The target was a RES domain-containing protein from Deinococcus.

Target sequence: MLYMFKQQFVSKNQTYVHAQPVDGPVTTAPHWFDDAPISLIPPHPTYQLNTQCVGVDLLPTGDIKSLYSEALIDVLAAFDVRFEIFPVTLLDRAGKEASKRYALFHLLEVQSPVARRVPDAHGVMQLLPMSQRFAADAPSIFRPATHANLIFVTPSVKEAIETRGLSGCAFEAVDDHFAPRSFNPR

Starting minibinder sequence: MKLLVQIVQVGDKYEPSEDDFTANISKLKTGEKVGTITFKSDEDMDKKLQEYADKHNATIIVS

A model of the two together, with the target as the first chain:
């Protein structure tokens, strides 16, 4: 079973903590969707929180990518997967330094599906469940090549994150019929 | 043209409203951001994404 690892959306009654890049967008494609190391990011980008205090380990941004706390990165580093981190400076809402213990996270593990369809007993092509479209020896944390903005994790990674009590993290089970919604021009 | 949607909860408000949800629309191949929409519900998002697809003659894939 795979889980989609994503930021936690908050209810009306909770403070939504996020950060914005100070000097314009930092994480712009295409390189953030590649399985290659990133060579063209400014050193120590600056983000500004909407609050006085840092409150979440998976910190949403106005960019394509979220910021990861050092605690979250330490959990992920225990798994044998390839990634890069790019440390950032966080400012609080007043513009004072709030933290340097956050980074941009670039996962280098990208997996192409091995199959999308297989014949049934009658030779009719059937969709494989999304979680079964990847090799059994795939990394514990990876981006599906068809949806490189998503992060898939195994139950052991999910349990490791949850056991540490990290905040701002959510998991959605990748069910048997998971398929990205699409809208075609009419 | 194939586009990718990323839904984010972004804004200055501490209590999200229906208008605080944003979908960033990017080119699938390059990741270039080409637009945004705001929406109040799943139904509102679907309607606006279908209209965007029609208007731009583009296939939109939701993450």
């Amino acid at each position: 079973m795979l889980y989609m690892f994503k930021q936690q959306f908050v209810s009306k009654n909770q403070t939504y903590v996020h950060a914005q890049p100070v000097d314009g967008p930092v994480t712009t494609a295409p390189h953030w969707f590649d399985d290659a190391p990133i060579s063209l990011i400014p050193p120590h980008p600056t983000y500004q929180l909407n609050t006085q205090c840092v409150g979440v380990d998976l910190l949403p941004t106005g960019d394509i990518k979220s910021l990861y706390s050092e605690a979250l990165i330490d959990v992920l580093a225990a798994f044998d997967v390839r990634f890069e981190i790019f440390p950032v400076t966080l400012l609080d809402r007043a513009g004072k330094e709030a933290s340097k213990r956050y980074a941009l996270f670039h996962l280098l593990e990208v997996q192409s599906p091995v199959a999308r369809r297989v014949p049934d007993a009658h030779g009719v092509m059937q969709l494989l469940p999304m979680s079964q479209r990847f090799a059994a020896d795939a990394p514990s944390i990876f981006r599906p090549a068809t949806h490189a903005n998503l992060i898939f994790v195994t139950p052991s990674v999910k349990e490791a994150i949850e056991t540490r009590g990290l905040s701002g993290c959510a998991f959605e089970a990748v069910d048997d019929h998971f398929a990205p919604r699409s809208f075609n021009p009419r | 043209m194939k586009l990718l949607v990323q839904i984010v909860q972004v804004g200055d408000k501490y209590e999200p409203s229906e208008d605080d949800f944003t979908a960033n629309i990017s080119k699938l191949k390059t990741g270039e951001k080409v637009g945004t929409i705001t929406f109040k519900s799943d139904e509102d998002m679907d309607k606006k994404l279908q209209e965007y697809a029609d208007k731009h003659n583009a296939t939109i894939i939701v993450s």

All complexes described here were modelled, so the structures and binding outcomes are predictions rather than measurements.

The first variant changed the binder's serine 26 to phenylalanine, aspartate 42 to glutamate and isoleucine 61 to aspartate. The original residues had no assignable contacts, because the starting design could not be placed reliably. The variant was predicted to bind far more tightly and became the running best. Phe26 lay against the target's Asp63 and Ile64, Glu42 formed a salt bridge with its Arg181, and Asp61 hydrogen-bonded to its Ser182. Added nonpolar surface and complementary charge probably both helped, although their shares could not be separated.

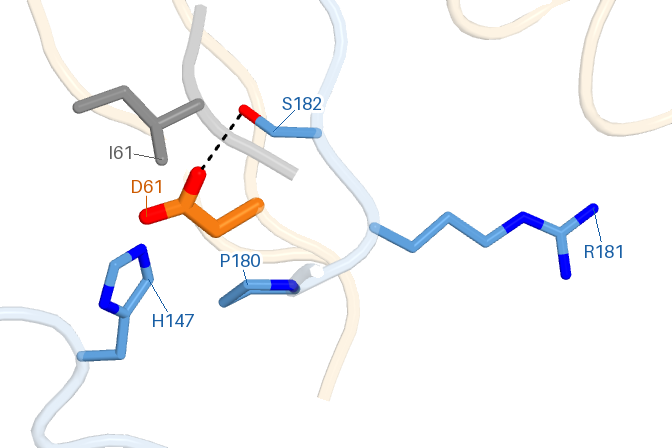
Isoleucine 61 to aspartate near the target's Arg181 and Ser182, with the old side chain in gray, the new one in orange and target residues in blue. Throughout, dashed lines are the polar contacts of just the one model drawn; a bond that most other predictions lack is treated as absent in the text.

Lysine 29 to phenylalanine was paired with serine 63 to isoleucine. The lysine had grazed the target's Pro30, and the serine had rested against its Asn149. The pair was predicted to be very harmful and was dropped. Phe29 made only glancing contact, and Ile63 stayed against Asn149. Despite some gains elsewhere, the binder's Ile60 and Asp61 lost their hydrogen bonds to the target's Ser182, suggesting that their strand had been disturbed.

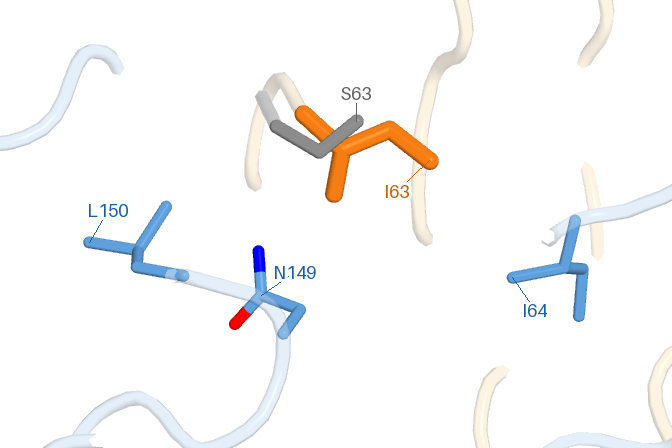
Serine 63 to isoleucine, with the target's Ile64, Asn149 and Leu150.

Valine 8 to tryptophan altered a first-strand residue that only just reached the target's Tyr16, Thr61 and Gly62. This substitution was predicted to be helpful and joined the running best. Trp8 sat firmly against those residues and extended to the target's His18 and Gln20. Its broad ring apparently covered a surface that valine was too small to fill.

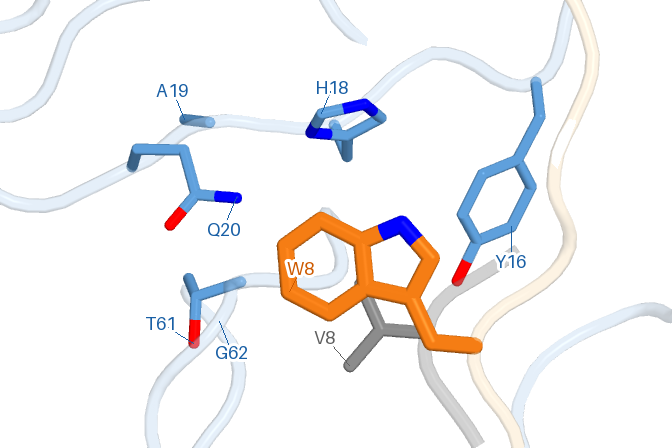
Valine 8 to tryptophan, with the target's Tyr16, His18, Gln20, Thr61 and Gly62.

Leucine 49 to tryptophan, alanine 58 to isoleucine and threonine 59 to asparagine came together. Leu49 had leaned on the target's Phe183, Ala58 had skimmed its residues 183 to 185, and Thr59 had hydrogen-bonded to its Asn184. Much weaker binding was predicted, and the variant was discarded. It could not be placed reliably, so the cause was uncertain, but the larger side chains at 49 and 58 may have crowded the site around Phe183.

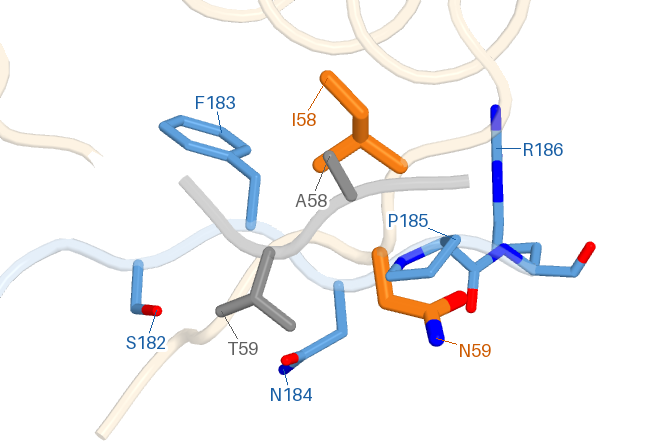
Threonine 59 to asparagine and alanine 58 to isoleucine, with the variant laid onto the earlier pose beside the target's Ser182 to Arg186.

Alanine 53 to glycine removed a methyl group that rested on the target's Phe183. The substitution was predicted to be harmful and was not kept. Gly53 lost that contact and merely brushed the target's Pro185. The methyl probably helped enclose the aromatic ring, and glycine may also have loosened the binder's helix.

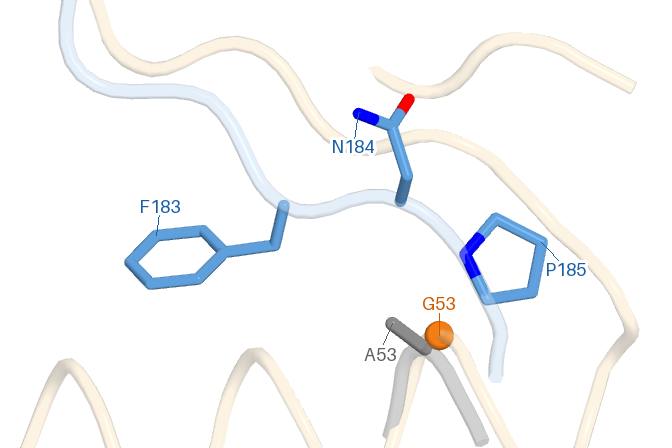
Alanine 53 to glycine, with the target's Phe183, Asn184 and Pro185.

Threonine 59 to asparagine was then tested alone, at the residue hydrogen-bonded to the target's Asn184. It was predicted to be harmless, and the running best stood. Asn59 preserved the bond, while the binder's Ser63 gained one to the target's Asn149 and its Ile60 lost one to the target's Ser182. This pointed to positions 49 and 58 as the likelier source of the earlier predicted loss.

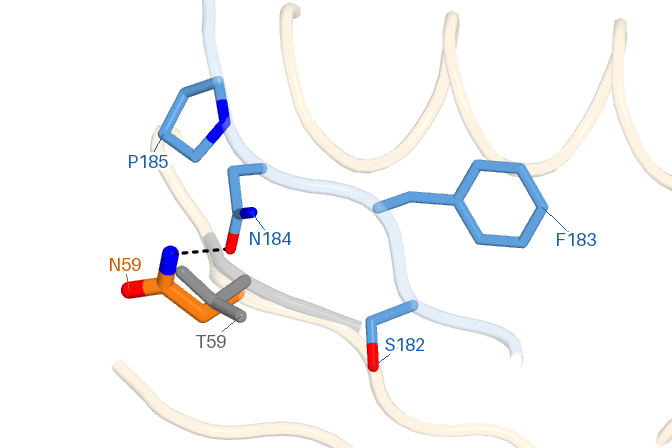
Threonine 59 to asparagine, with the target's Ser182 to Pro185.

Another variant combined tryptophan 8 to isoleucine, aspartate 54 to glutamate and threonine 59 to aspartate. Trp8 had covered the patch around the target's His18, Asp54 had held its Arg186 by a salt bridge and a backbone hydrogen bond, and Thr59 had bonded to its Asn184. The variant was predicted to bind more weakly and was set aside. Asp59 kept its bond, but Ile8 no longer reached Tyr16 or Gln20, and Glu54 only grazed Pro185 and Arg186. Either loss could have been responsible, and the second suggested that side-chain length mattered even when charge was conserved.

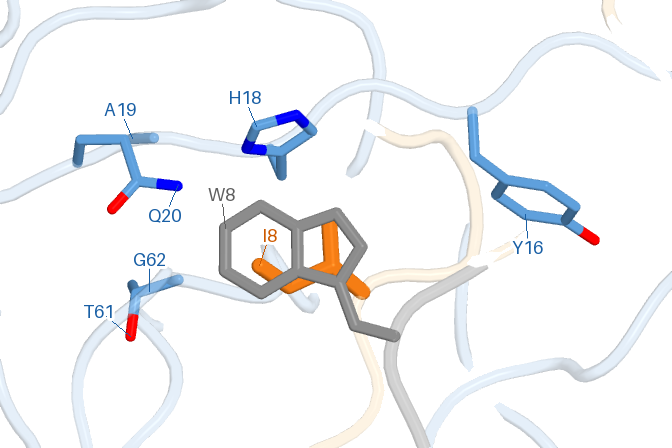
Tryptophan 8 to isoleucine, with the target's Tyr16, His18, Gln20, Thr61 and Gly62.

Valine 5 to alanine accompanied glutamine 6 to lysine. Val5 had no persistent target contact, whereas Gln6 hydrogen-bonded to the backbone of the target's Ile64. Tighter binding was predicted, and both substitutions entered the running best. Lys6 lay along Ile64 and bonded to the target's Thr61 and Ser66 and to the backbone of its Thr61 and Asp63. A long side chain ending in a charged amine plausibly suited this cluster of oxygen atoms, although an indirect effect of Ala5, still out of contact, could not be excluded.

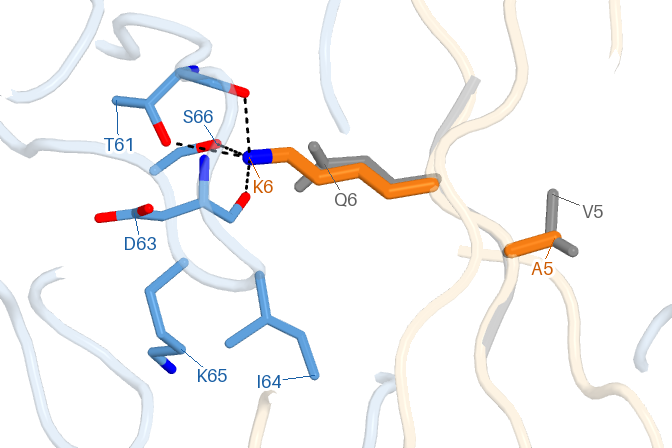
Glutamine 6 to lysine and valine 5 to alanine, with the target's Thr61, Asp63, Ile64 and Ser66.

Lysine 29 to arginine, aspartate 54 to glutamate and isoleucine 60 to glutamine were made together. Lys29 had lightly touched the target's residues 29 to 31, Asp54 had engaged its Arg186, and Ile60 had paired backbone to backbone with its Phe183. The combination was predicted to be very harmful and was abandoned. No dependable complex emerged to explain this, though Glu54 may again have lost hold of Arg186, or a polar residue at 60 may have unsettled the binder's strand.

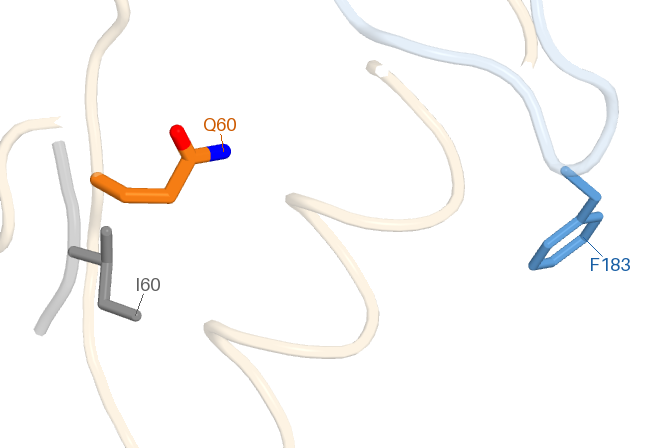
Isoleucine 60 to glutamine, with the target's Phe183.

Glutamate 51 to aspartate and serine 63 to asparagine changed one residue without steady contact and another that brushed the target's Asn149. Both together were predicted to be harmless, leaving the running best unchanged. Asp51 just reached the target's Arg186, and Asn63 still brushed Asn149, so these peripheral positions seemed to tolerate similar polar residues.

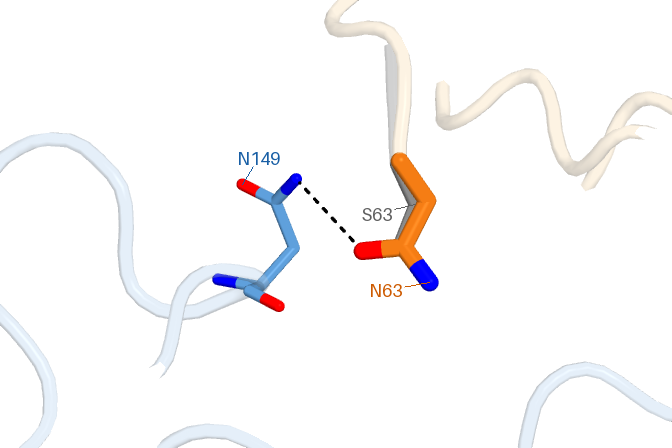
Serine 63 to asparagine, with the target's Asn149.

Leucine 28 to methionine was combined with threonine 59 to serine. Leu28 had rested on the target's Phe33, and Thr59 had bonded to its Asn184. Predicted binding stayed about the same, and neither substitution was retained. Met28 and Ser59 reproduced these contacts, presumably because one remained hydrophobic and the other kept a hydroxyl.

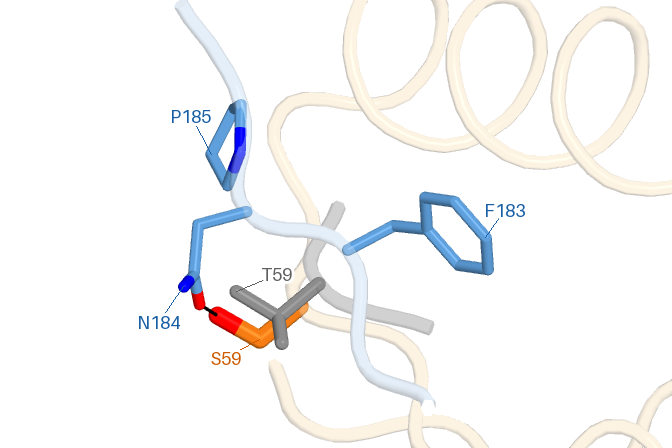
Threonine 59 to serine, with the target's Phe183, Asn184 and Pro185.

One binder loop received aspartate 12 to leucine, lysine 13 to asparagine and glutamate 15 to glutamine. Asp12 and Lys13 had skimmed the target's residues 13 to 15, while Glu15 had no lasting contact. The set was predicted to be harmless but brought no gain and was not adopted. Leu12 and Asn13 made no steady contact, and Gln15 grazed the target's Lys12, suggesting that these side chains contributed little.

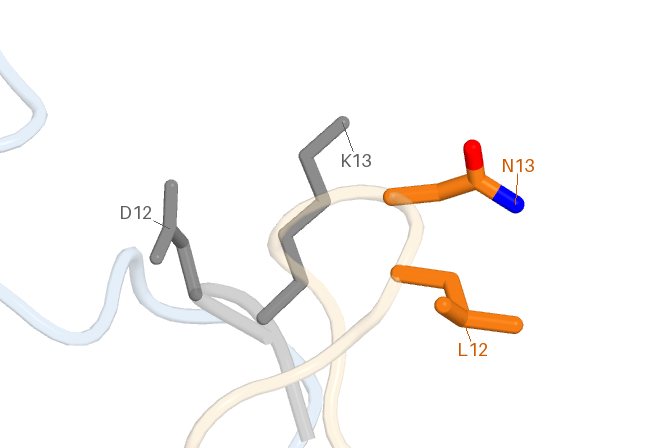
Lysine 13 to asparagine and aspartate 12 to leucine, with the old binder laid onto the new pose and no target residue near enough to draw.

Phenylalanine 26 to threonine replaced the ring lying against the target's Asp63 and Ile64. This variant was predicted to bind far more weakly and was rejected. Thr26 made no steady contact, and the binder's Lys6 lost its bond to the target's Ser66. This isolated substitution supported a major role for Phe26, which probably both covered the target loop and steadied neighbouring contacts.

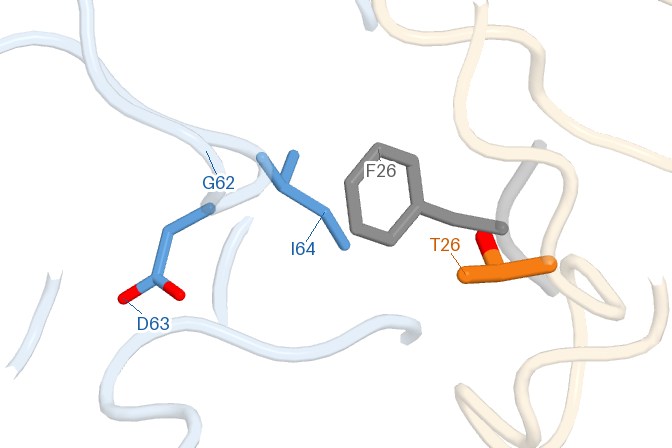
Phenylalanine 26 to threonine, with the target's Gly62, Asp63 and Ile64.

Leucine 4 to asparagine came with proline 16 to methionine and leucine 49 to isoleucine. Leu4 had nestled among the target's Phe33, Ile64 and Asn149, Pro16 had no regular partner, and Leu49 had met the target's Phe183. The variant was predicted to bind more weakly and was not pursued. Asn4 hydrogen-bonded to Asn149 but gave up Phe33 and Ile64, while Met16 reached the target's Lys12. Ile49 stayed on Phe183, but the binder's Ala53 came off it. The lost hydrophobic contacts probably outweighed the gains.

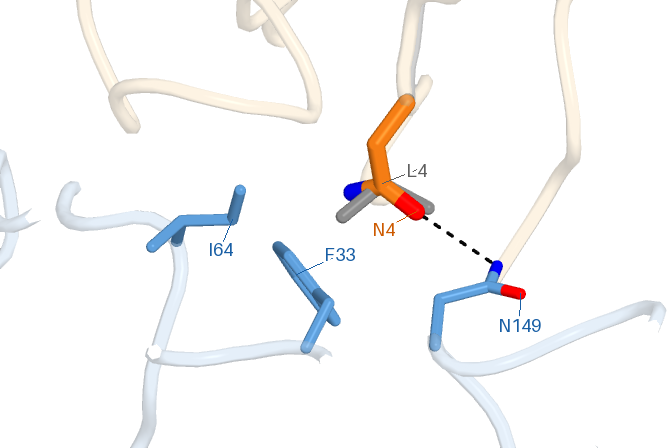
Leucine 4 to asparagine, with the target's Phe33, Ile64 and Asn149.

Threonine 59 to asparagine was repeated, now in the design carrying Lys6, where Thr59 still bonded to the target's Asn184. It was again predicted to be harmless, and threonine was kept. Asn59 maintained the bond, consistent with a position open to several small polar residues.

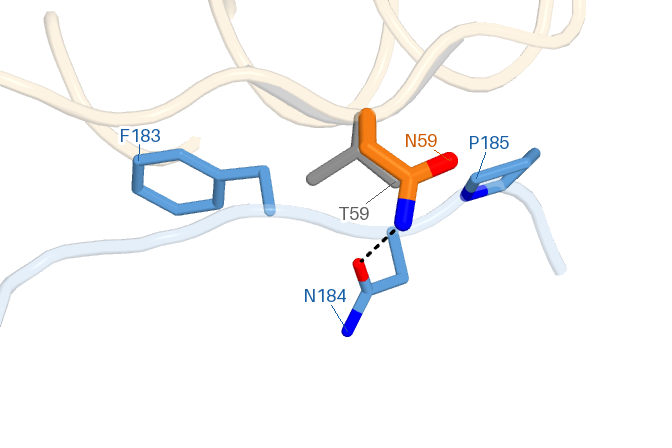
Threonine 59 to asparagine, with the target's Phe183, Asn184 and Pro185.

Glutamine 9 to arginine, tyrosine 14 to phenylalanine and alanine 53 to aspartate formed another variant. Gln9 had lain against the target's Phe9 and Tyr16 and bonded to its Val10 backbone, Tyr14 had no steady contact, and Ala53 had touched the target's Phe183. These substitutions were predicted to be very harmful and were discarded. Arg9 retained only Tyr16, and Phe14 brushed the target's Thr15. Asp53 bonded to the target's Asn184 backbone but put a charge against Phe183, and the adjacent Asp54 lost its bond to the target's Arg186 backbone. Either site could have accounted for the decline.

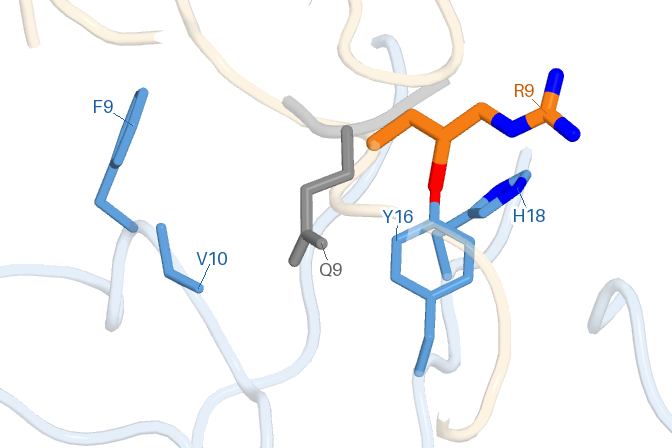
Glutamine 9 to arginine, with the target's Phe9, Val10, Tyr16 and His18.

Leucine 4 to aspartate was joined by glutamine 9 to isoleucine and threonine 30 to leucine. Leu4 had contacted the target's Phe33, Ile64 and Asn149, Gln9 its Phe9, Val10 and Tyr16, and Thr30, faintly, its residues 27 to 29. Far weaker binding was predicted, and the running best stood. Like asparagine, Asp4 bonded to Asn149 and lost both hydrophobic partners. Ile9 kept the aromatic contacts but traded the Val10 bond for a backbone bond to the target's His18, and Leu30 remained marginal. The binder's Trp8 also shifted from Tyr16 to Phe9, and its Lys6 lost a bond to the target's Thr61, suggesting a displaced first strand.

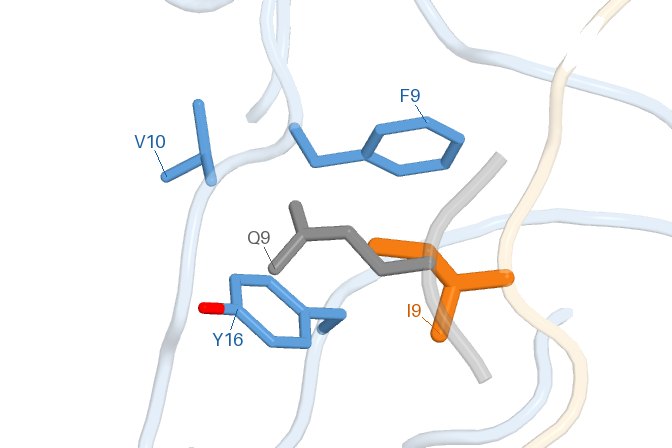
Glutamine 9 to isoleucine, with the target's Phe9, Val10 and Tyr16.

The best design overall was the eighth variant, which carried Ala5, Lys6, Trp8, Phe26, Glu42 and Asp61. It had a confidently modelled interface and was predicted to bind far more tightly than the start.

Final sequence: MKLLAKIWQVGDKYEPSEDDFTANIFKLKTGEKVGTITFKSEEDMDKKLQEYADKHNATIDVS

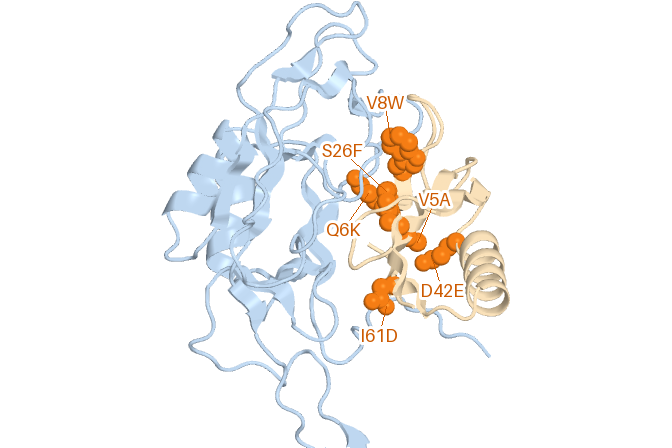
The whole final complex, with the target in pale blue, the binder in pale orange and side chains differing from the start as orange spheres.

The predictions favored a binder that held two regions of this target. In one, large aromatic residues had the clearest support: Phe26 against the target's Asp63 and Ile64, and Trp8 across its Tyr16, His18 and Gln20. With less direct evidence, they favored Lys6 bonding into the target's loop from Thr61 to Ser66, hydrophobic residues at 4 and 28 against its Phe33, and Gln9 reaching its Val10 backbone.

In the other region, the binder's Leu49, Gln50, Ala53 and Val62 surrounded the target's Phe183. Acidic Glu42 and Asp46 met the target's Arg181, and the short Asp54 met its Arg186. The binder's last strand added backbone pairing through positions 60 and 62, an aspartate at 61 for the target's Ser182, and a small polar residue at 59 for its Asn184. The predictions disfavored shrinking either aromatic residue or placing glycine at 53. More tentatively, since these substitutions were never isolated, they argued against polar residues at 4 or 60, replacing Gln9, lengthening Asp54, and adding bulk or charge beside the target's Phe183.